Side-chain substitutions in a minibinder against a YbjN domain-containing protein

The binder covers an exposed strand, the loop that follows it and a neighbouring, largely hydrophobic helical surface on a YbjN domain-containing protein from a Bacteroidota bacterium. All structures and binding outcomes here are computed, and none comes from an assay.

The target sequence, possibly one domain of the protein, is: MKRAIREQLTQAIQRYLDRRQLKYKVDSDGDFHLLVGFAEVPIQARMLILREGQQGEILSVVVRFEGGYTFSEEEAARKANEWNVLRRWPRIYWRDGHFYGDFHLDCEAGISQRLIELMLHRVLLGSLQFILYLKEHQAEKSRQADSRGVTVPSLSSDWGEELAEQAIAQLFKMLGDKDPLIHH

The starting minibinder, 68 residues long, is: MKKELVYIIKQAAEWDGDEITAYLVGAIWRDEDGNLSVTLLDVKITVPMTGDTEELRELLRKKVLEKQ

Folding the sequences together gives this model.
């Protein structure tokens, strides 16, 4: 028997979150809410994972980045654009004093459990990466305020940022490997 | 050899009355050679609403170091 696409997508989302042992809440609309971040960084990602479209066929993730960052509207727009040029997900935008991220996947043609889990994972990792991106931007502002200007460094990060991304990915892989329902 | 705690990945449960609960998911460490490693955590800590202060961050780091 074939389940409605909304129910299939709901089950795929829940399976991903349970397999990764992520804590979440489900609201009255059936939408998934998560908070993730780093203890050392006063910025958090508030993630909302929902099903949109007339049949619930669109996987949508919306993230609000909350916490201690200060940007002018022009600075924020520039930083969002820089991110969007270099990264595929999430899309970043500035609205009402916050950075937001989003990602949408139309599943009208069918649902692949592996694709849903992969994309949710990539958006989650990308959101954590954006937190570190903001942290690095604030550190650059402090250094520039303390020193005379020289050629502005490129957007490429130092080795520590790339290695941190690898360690984060490894952590979430390890959490998934502890789920007894995950095939090897 | 000594490892340095670099990051704690956390989740927070939603606000529950006067308190916020944090779930510590993992710790990222750096050794003297610059290599990163990851340990899994399963730590739940509940704190007052006064929130995301330097005092909170020090408490969370202390809890992670106690688990070593």
């Amino acid at each position: 028997m074939k389940r409605a696409i909304r129910e299939q997508l709901t089950q795929a989302i829940q399976r991903y979150l349970d397999r990764r042992q992520l804590k979440y809440k489900v609201d009255s609309d059936g939408d998934f809410h998560l908070l993730v971040g780093f203890a050392e960084v006063p910025i958090q990602a508030r993630m909302l994972i929902l099903r949109e479209g007339q049949q619930g066929e669109i996987l949508s993730v919306v993230v609000r980045f909350e916490g201690g960052y200060t940007f002018s509207e022009e600075e924020a727009a520039r930083k969002a654009n820089e991110w969007n040029v270099l990264r595929r997900w999430p899309r970043i935008y500035w609205r009402d004093g916050h950075f937001y991220g989003d990602f949408h996947l139309d599943c009208e043609a069918g649902i692949s459990q592996r694709l849903i889990e992969l994309m949710l994972h990539r958006v989650l990792l990308g959101s954590l990466q954006f937190i570190l991106y903001l942290k690095e931007h604030q550190a650059e502002k402090s250094r520039q305020a303390d020193s005379r200007g020289v050629t502005v460094p490129s957007l490429s990060s130092d080795w520590g940022e790339e290695l941190a991304e690898q360690a984060i990915a490894q952590l979430f892989k390890m959490l998934g490997d502890k789920d007894p329902l995950i095939h090897h | 050899m000594k490892k340095e705690l670099v990051y704690i990945i956390k989740q927070a449960a939603e606000w529950d009355g006067d308190e916020i609960t944090a779930y510590l998911v993992g710790a990222i460490w750096r050794d003297e050679d610059g290599n990163l490693s990851v340990t899994l955590l399963d730590v739940k800590i509940t704190v007052p609403m006064t929130g995301d202060t330097e005092e909170l961050r020090e408490l969370l780091r202390k809890k992670v170091l106690e688990k070593q």

Each design is made from the current lead, the best sequence so far, and compared with it.

The first design combines p.Ala12Leu and p.Gly26Leu. Ala12, on the binder's first strand, rests against target Leu35, while Gly26, on its second, grazes target Leu171. Predicted binding is greatly reduced. No reliable pose emerges, so crowding by either leucine is only a possible explanation.

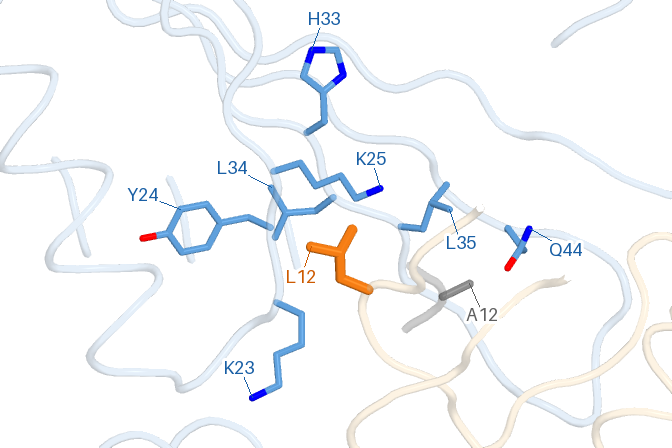
Close-up of p.Ala12Leu, with the old side chain gray, the new one orange and target residues, including Lys23, Leu35 and Gln44, blue. These views use one predicted model apiece and draw its polar contacts as dashes; the text counts only contacts that most of the models share.

The second design carries p.Ile8His and p.Asp52Asn. Binder Ile8 lies against target Ala39 and Glu40 and hydrogen-bonds to both through its backbone, while Asp52, in a binder loop, touches target Pro42. The design scores far below the current lead. Its placement is uncertain, but histidine may suit this stretch of strand less well than a nonpolar, β-branched residue.

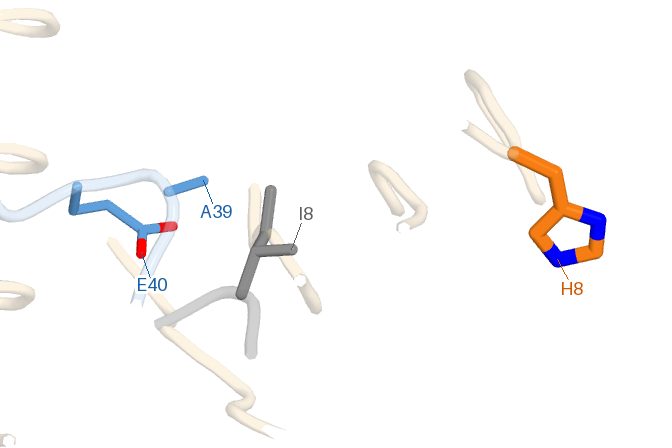
The p.Ile8His substitution beside target Ala39 and Glu40.

Next come p.Ile9His, p.Gly34Ile and p.Leu36Ser. Binder Ile9 sits among target Phe38, Ile168, Leu171 and Phe172. On the binder's third strand, Gly34 has no lasting contact and Leu36 meets target Leu163 and Ala167. The set is predicted to destabilize the complex severely. No dependable model results, though polar groups would plausibly be costly to bury against these hydrophobic patches.

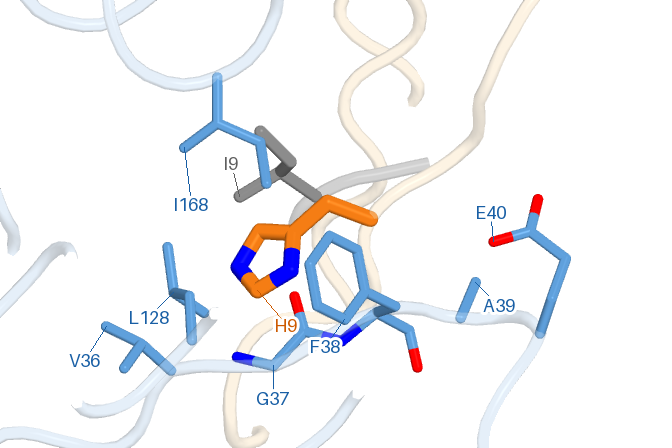
The p.Ile9His substitution with target Val36, Phe38 and Ile168.

The fourth design introduces p.Ile8Phe, p.Gln11Met and p.Arg61Glu. Along the strand from Ile8, binder Gln11 hydrogen-bonds to the target backbone at Lys23 and Leu35, and Arg61, on the binder's helix, forms a salt bridge with target Glu40. The design is predicted to bind more weakly. Its contacts are unresolved, but methionine cannot replace glutamine's hydrogen bonds, and the new glutamate may repel Glu40.

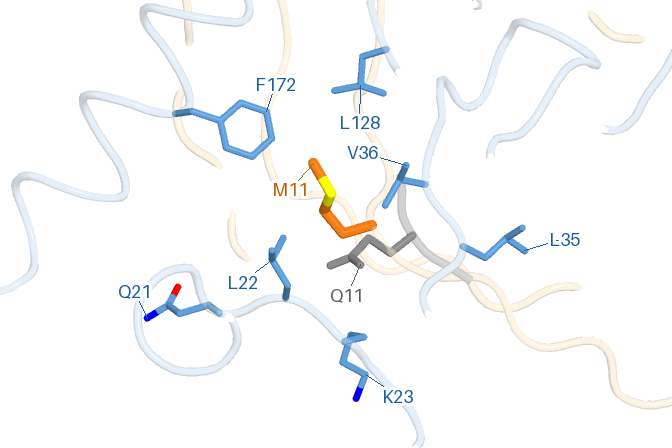
The p.Gln11Met substitution among target Leu22, Lys23, Leu35 and Val36.

In the fifth design, p.Ile8His accompanies p.Lys10Arg. Binder Ile8 and Lys10 pair through their backbones with target Ala39 and Gly37, respectively, and Lys10 also hydrogen-bonds to target Gln44. Predicted binding is sharply reduced, and no clear pose is found. Disturbed strand pairing is a possible cause, with neither substitution isolated.

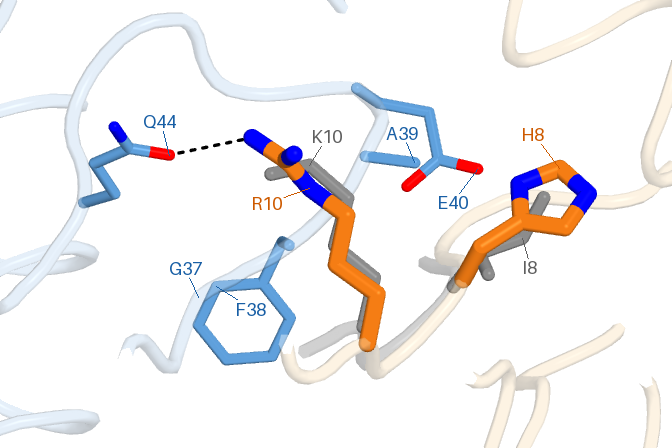
The p.Lys10Arg and p.Ile8His substitutions along target Gly37 to Glu40, with Gln44.

The sixth design brings together p.Gln11Glu, p.Ala12Leu and p.Glu14Leu. All three original binder residues touch target Leu35, Glu14 only lightly. The combination is predicted to weaken binding greatly. The geometry is uncertain, but a charged glutamate, unlike glutamine, cannot donate a hydrogen bond to a backbone carbonyl, which may contribute.

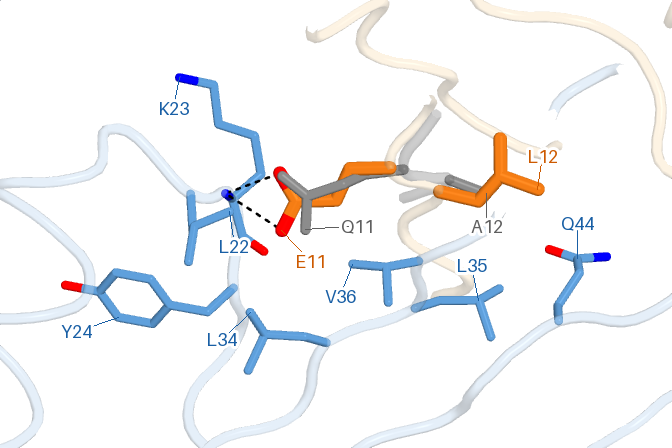
The p.Gln11Glu and p.Ala12Leu substitutions near target Lys23, Leu35 and Val36.

With p.Gln11Tyr and p.Ala12Met, the seventh design enlarges the binder residues that cover target Leu22, Lys23, Leu35 and Val36. It scores below the current lead. The longer side chains may fit poorly here, although there is no trustworthy pose to confirm this.

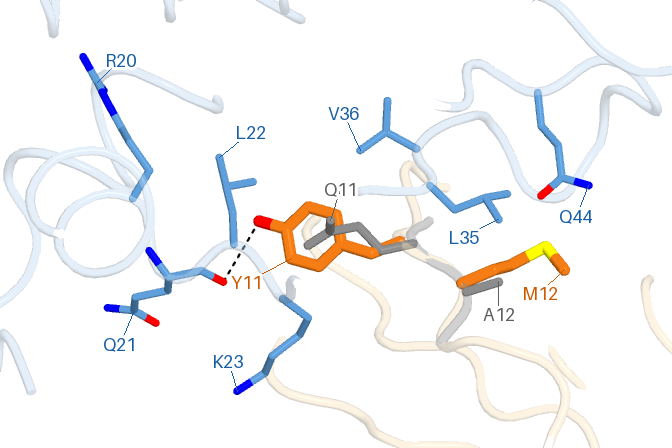
The p.Gln11Tyr and p.Ala12Met substitutions near target Leu22, Lys23 and Leu35.

The eighth design pairs p.Val6Ala with p.Gly34Glu. Binder Val6 only brushes target Glu40, and Gly34 has no regular partner on the target. Predicted binding is reduced, with no well-defined complex. These sparse contacts do not explain the loss.

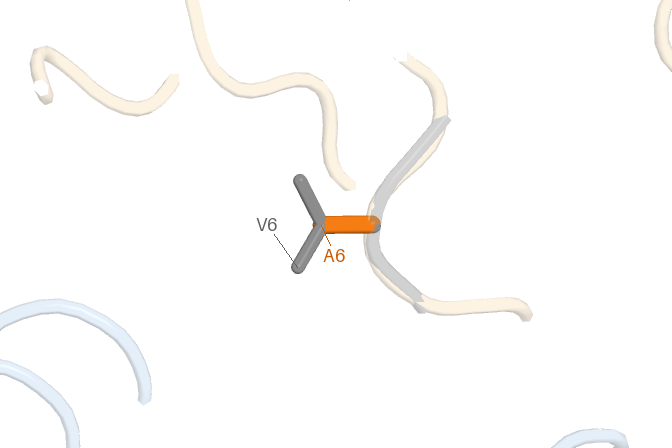
The p.Val6Ala substitution, with no target residue near enough to draw.

The ninth design contains p.Ile8Leu, p.Leu40Met and p.Arg57Met. Binder Ile8 and the helical Arg57 both lean on target Ala39 and Glu40, while third-strand Leu40 meets target Met174 and Leu175. The changes are predicted to destabilize the complex. New contacts cannot be assigned, but since the first two substitutions preserve hydrophobicity, side-chain shape or the lost positive charge may matter.

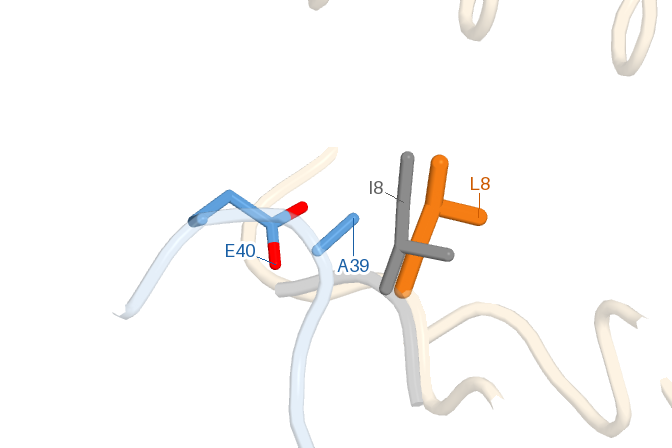
The p.Ile8Leu substitution beside target Ala39 and Glu40.

The tenth design applies p.Ile9Thr, p.Lys10Arg and p.Leu36Trp. Binder Ile9 and Lys10 both contact target Phe38, and Leu36 lies on the target helix at Leu163 and Ala167. The result scores far below the current lead and has no reliable pose. One possibility is that the smaller, polar threonine fills the hydrophobic site of Ile9 poorly.

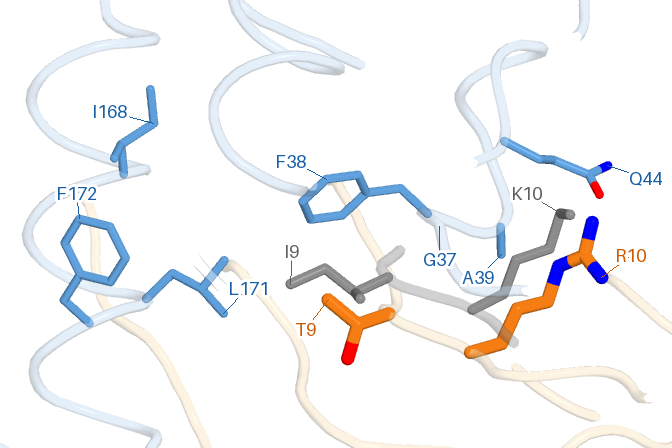
The p.Lys10Arg and p.Ile9Thr substitutions with target Phe38, Gln44, Ile168 and Phe172.

The eleventh design has p.Tyr7Arg, p.Glu14Pro and p.Glu54Ala. Binder Tyr7 rests on target Phe38, Glu40 and Leu132, Glu14 skims target Lys25 and Leu35, and helical Glu54 makes no sustained contact. It is predicted to bind much more weakly. Its arrangement is unresolved, but losing the aromatic ring could cost packing, and proline, lacking a backbone NH, could disrupt the strand.

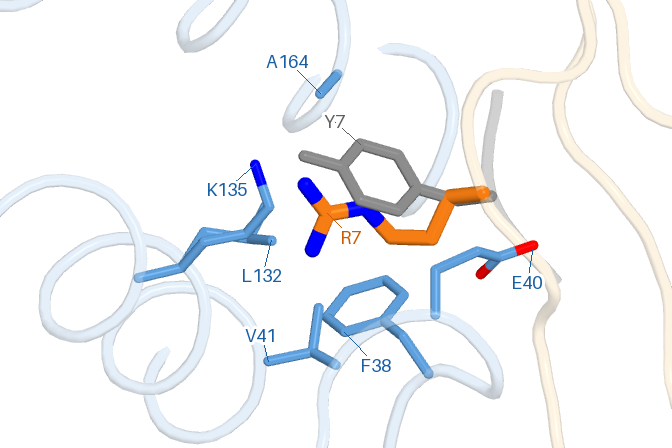
The p.Tyr7Arg substitution with target Phe38, Glu40, Leu132 and Lys135.

In the twelfth design, p.Val6Lys and p.Ile8Tyr replace two β-branched binder residues near target Glu40. Predicted binding is reduced. No convincing pose shows whether the lysine reaches that glutamate, and any attraction may be outweighed by altered strand packing.

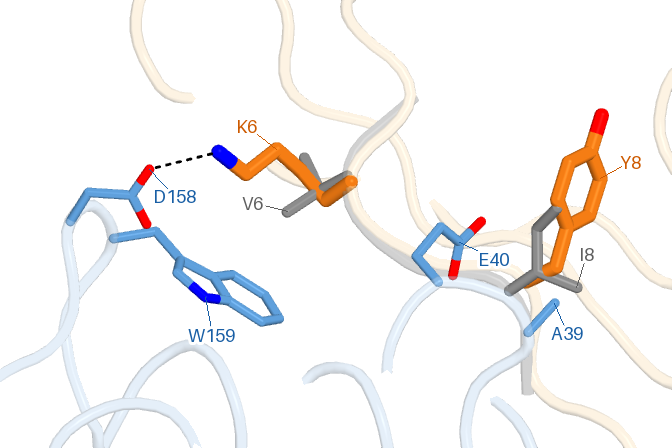
The p.Ile8Tyr and p.Val6Lys substitutions with target Ala39, Glu40, Asp158 and Trp159.

The thirteenth design combines p.Ala13Gln and p.Leu36Tyr. Binder Ala13 has no persistent contact, whereas Leu36 covers target Leu163 and Ala167. Predicted binding is improved, and this design replaces the starting sequence as the current lead. Tyr36 keeps the same partners, and Gln13 just reaches target Lys25. The longer reach of glutamine may help, but the two effects cannot be separated.

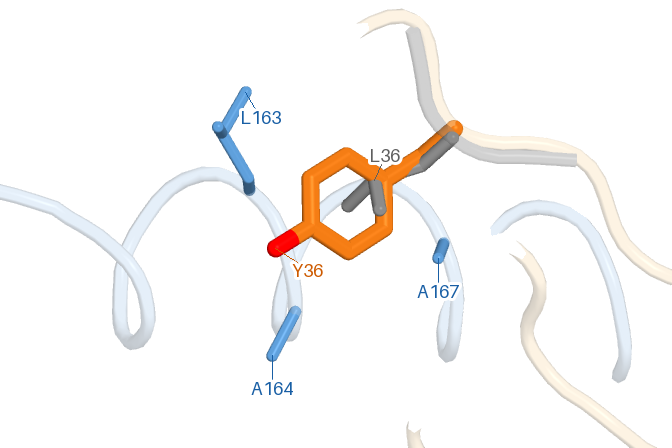
The p.Leu36Tyr substitution against target Leu163, Ala164 and Ala167.

The fourteenth design makes p.Ala12Val and the reversion p.Tyr36Leu. In the current lead, binder Ala12 shares a backbone hydrogen bond with target Leu35, and Tyr36 touches target Leu163 and Ala167. The design is predicted to bind more tightly, and both substitutions are carried forward with Gln13. Val12 keeps the hydrogen bond and adds packing against Leu35, while Leu36 also reaches target Ala164. Compact, strand-favoring valine may fit where leucine and methionine are too long. Tyr36 is evidently dispensable, since Val12 and Gln13 are now the only differences from the start.

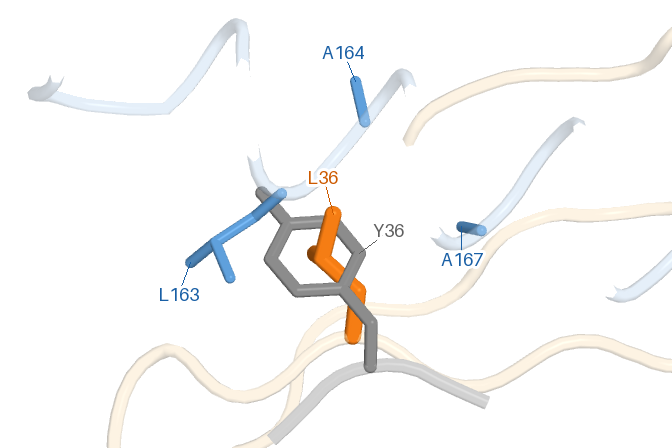
The p.Tyr36Leu substitution against target Leu163, Ala164 and Ala167.

The fifteenth design carries p.Val6Ser and p.Tyr7Met. Binder Val6 grazes target Glu40, while Tyr7 now contacts target Phe38, Glu40, Val41 and Leu132 and hydrogen-bonds to Lys135. The pair is predicted to weaken binding greatly. Met7 gains target Trp159, which Ser6 also brushes, but loses Val41 and the Lys135 bond. Farther along, binder Gln13 shifts from target Lys25 to Lys23, and binder Glu14 loses its backbone hydrogen bond to Lys25. Tyrosine's ring and hydroxyl may help seat the whole strand, although serine could share responsibility.

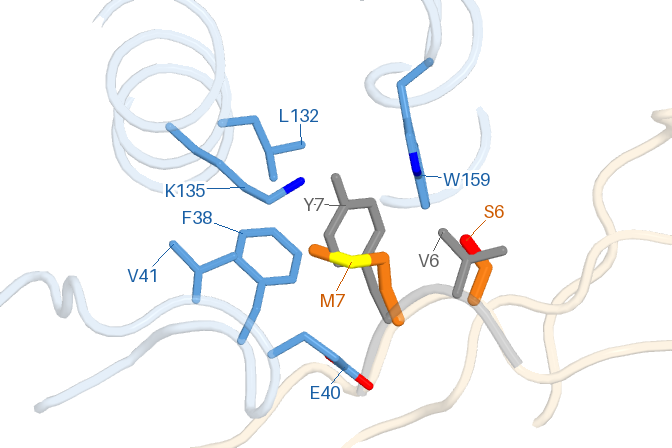
The p.Tyr7Met and p.Val6Ser substitutions with target Phe38, Val41, Lys135 and Trp159.

The sixteenth design introduces p.Ala22Ile on the binder's second strand, p.Lys44Glu on its fourth and p.Leu59Lys on its helix. None of the original residues consistently touches the target. The set is predicted to strengthen binding and is retained. The new residues also lack regular target contacts. Elsewhere, binder Lys10 gains packing against target Gly37 and binder Gln13 against target Lys23, while binder Leu60 leaves target Ala39. The contacts give no direct explanation, and an effect through the binder's fold is conjecture.

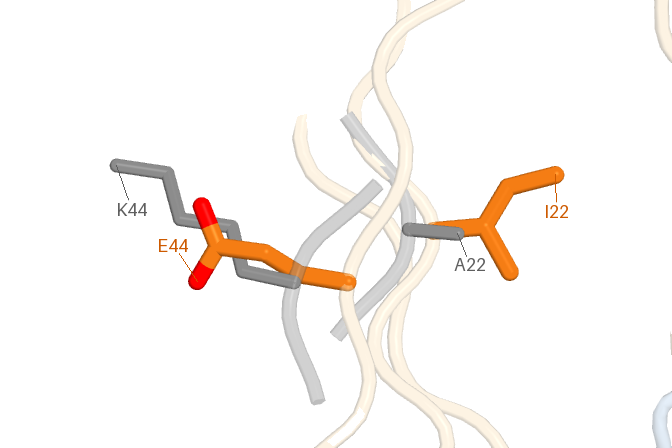
The p.Ala22Ile and p.Lys44Glu substitutions, with no target residue near enough to draw.

This design is the best overall and scores far above the start in predicted binding. It carries p.Ala12Val, p.Ala13Gln, p.Ala22Ile, p.Lys44Glu and p.Leu59Lys, and its interface is modelled with confidence.

Its sequence is: MKKELVYIIKQVQEWDGDEITIYLVGAIWRDEDGNLSVTLLDVEITVPMTGDTEELREKLRKKVLEKQ

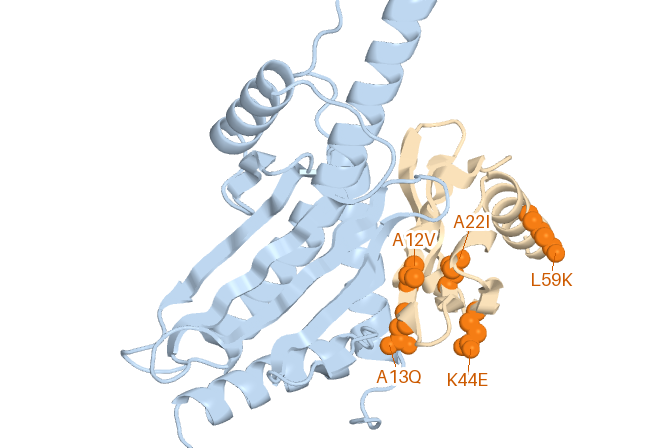
The whole final complex, with the target pale blue, the binder pale orange and side chains that differ from the start as orange spheres.

The predictions favor a binder strand whose positions 8, 10 and 12 pair with the target backbone at Ala39, Gly37 and Leu35. That strand does best with β-branched Ile8 and Val12, aromatic Tyr7 against target Phe38 and Leu132, and nonpolar Ile9 among target Phe38, Ile168, Leu171 and Phe172. It keeps Lys10 along the target strand, uses Gln11 and Gln13 to hydrogen-bond to the target backbone, and places Trp15 against target Lys25.

Beyond this, the favored model lays hydrophobic binder Val25, Ile28, Leu36, Val38 and Leu40 over the target helix from Leu163 to Leu175, with salt bridges from binder Glu14 to target Arg46 and from binder Arg61 to target Glu40. The predictions disfavor designs that replace Val6, Tyr7, Ile8, Lys10 or Gln11, make position 9 polar, or put leucine or methionine at position 12. Because every design changes several residues, each of these preferences remains an inference.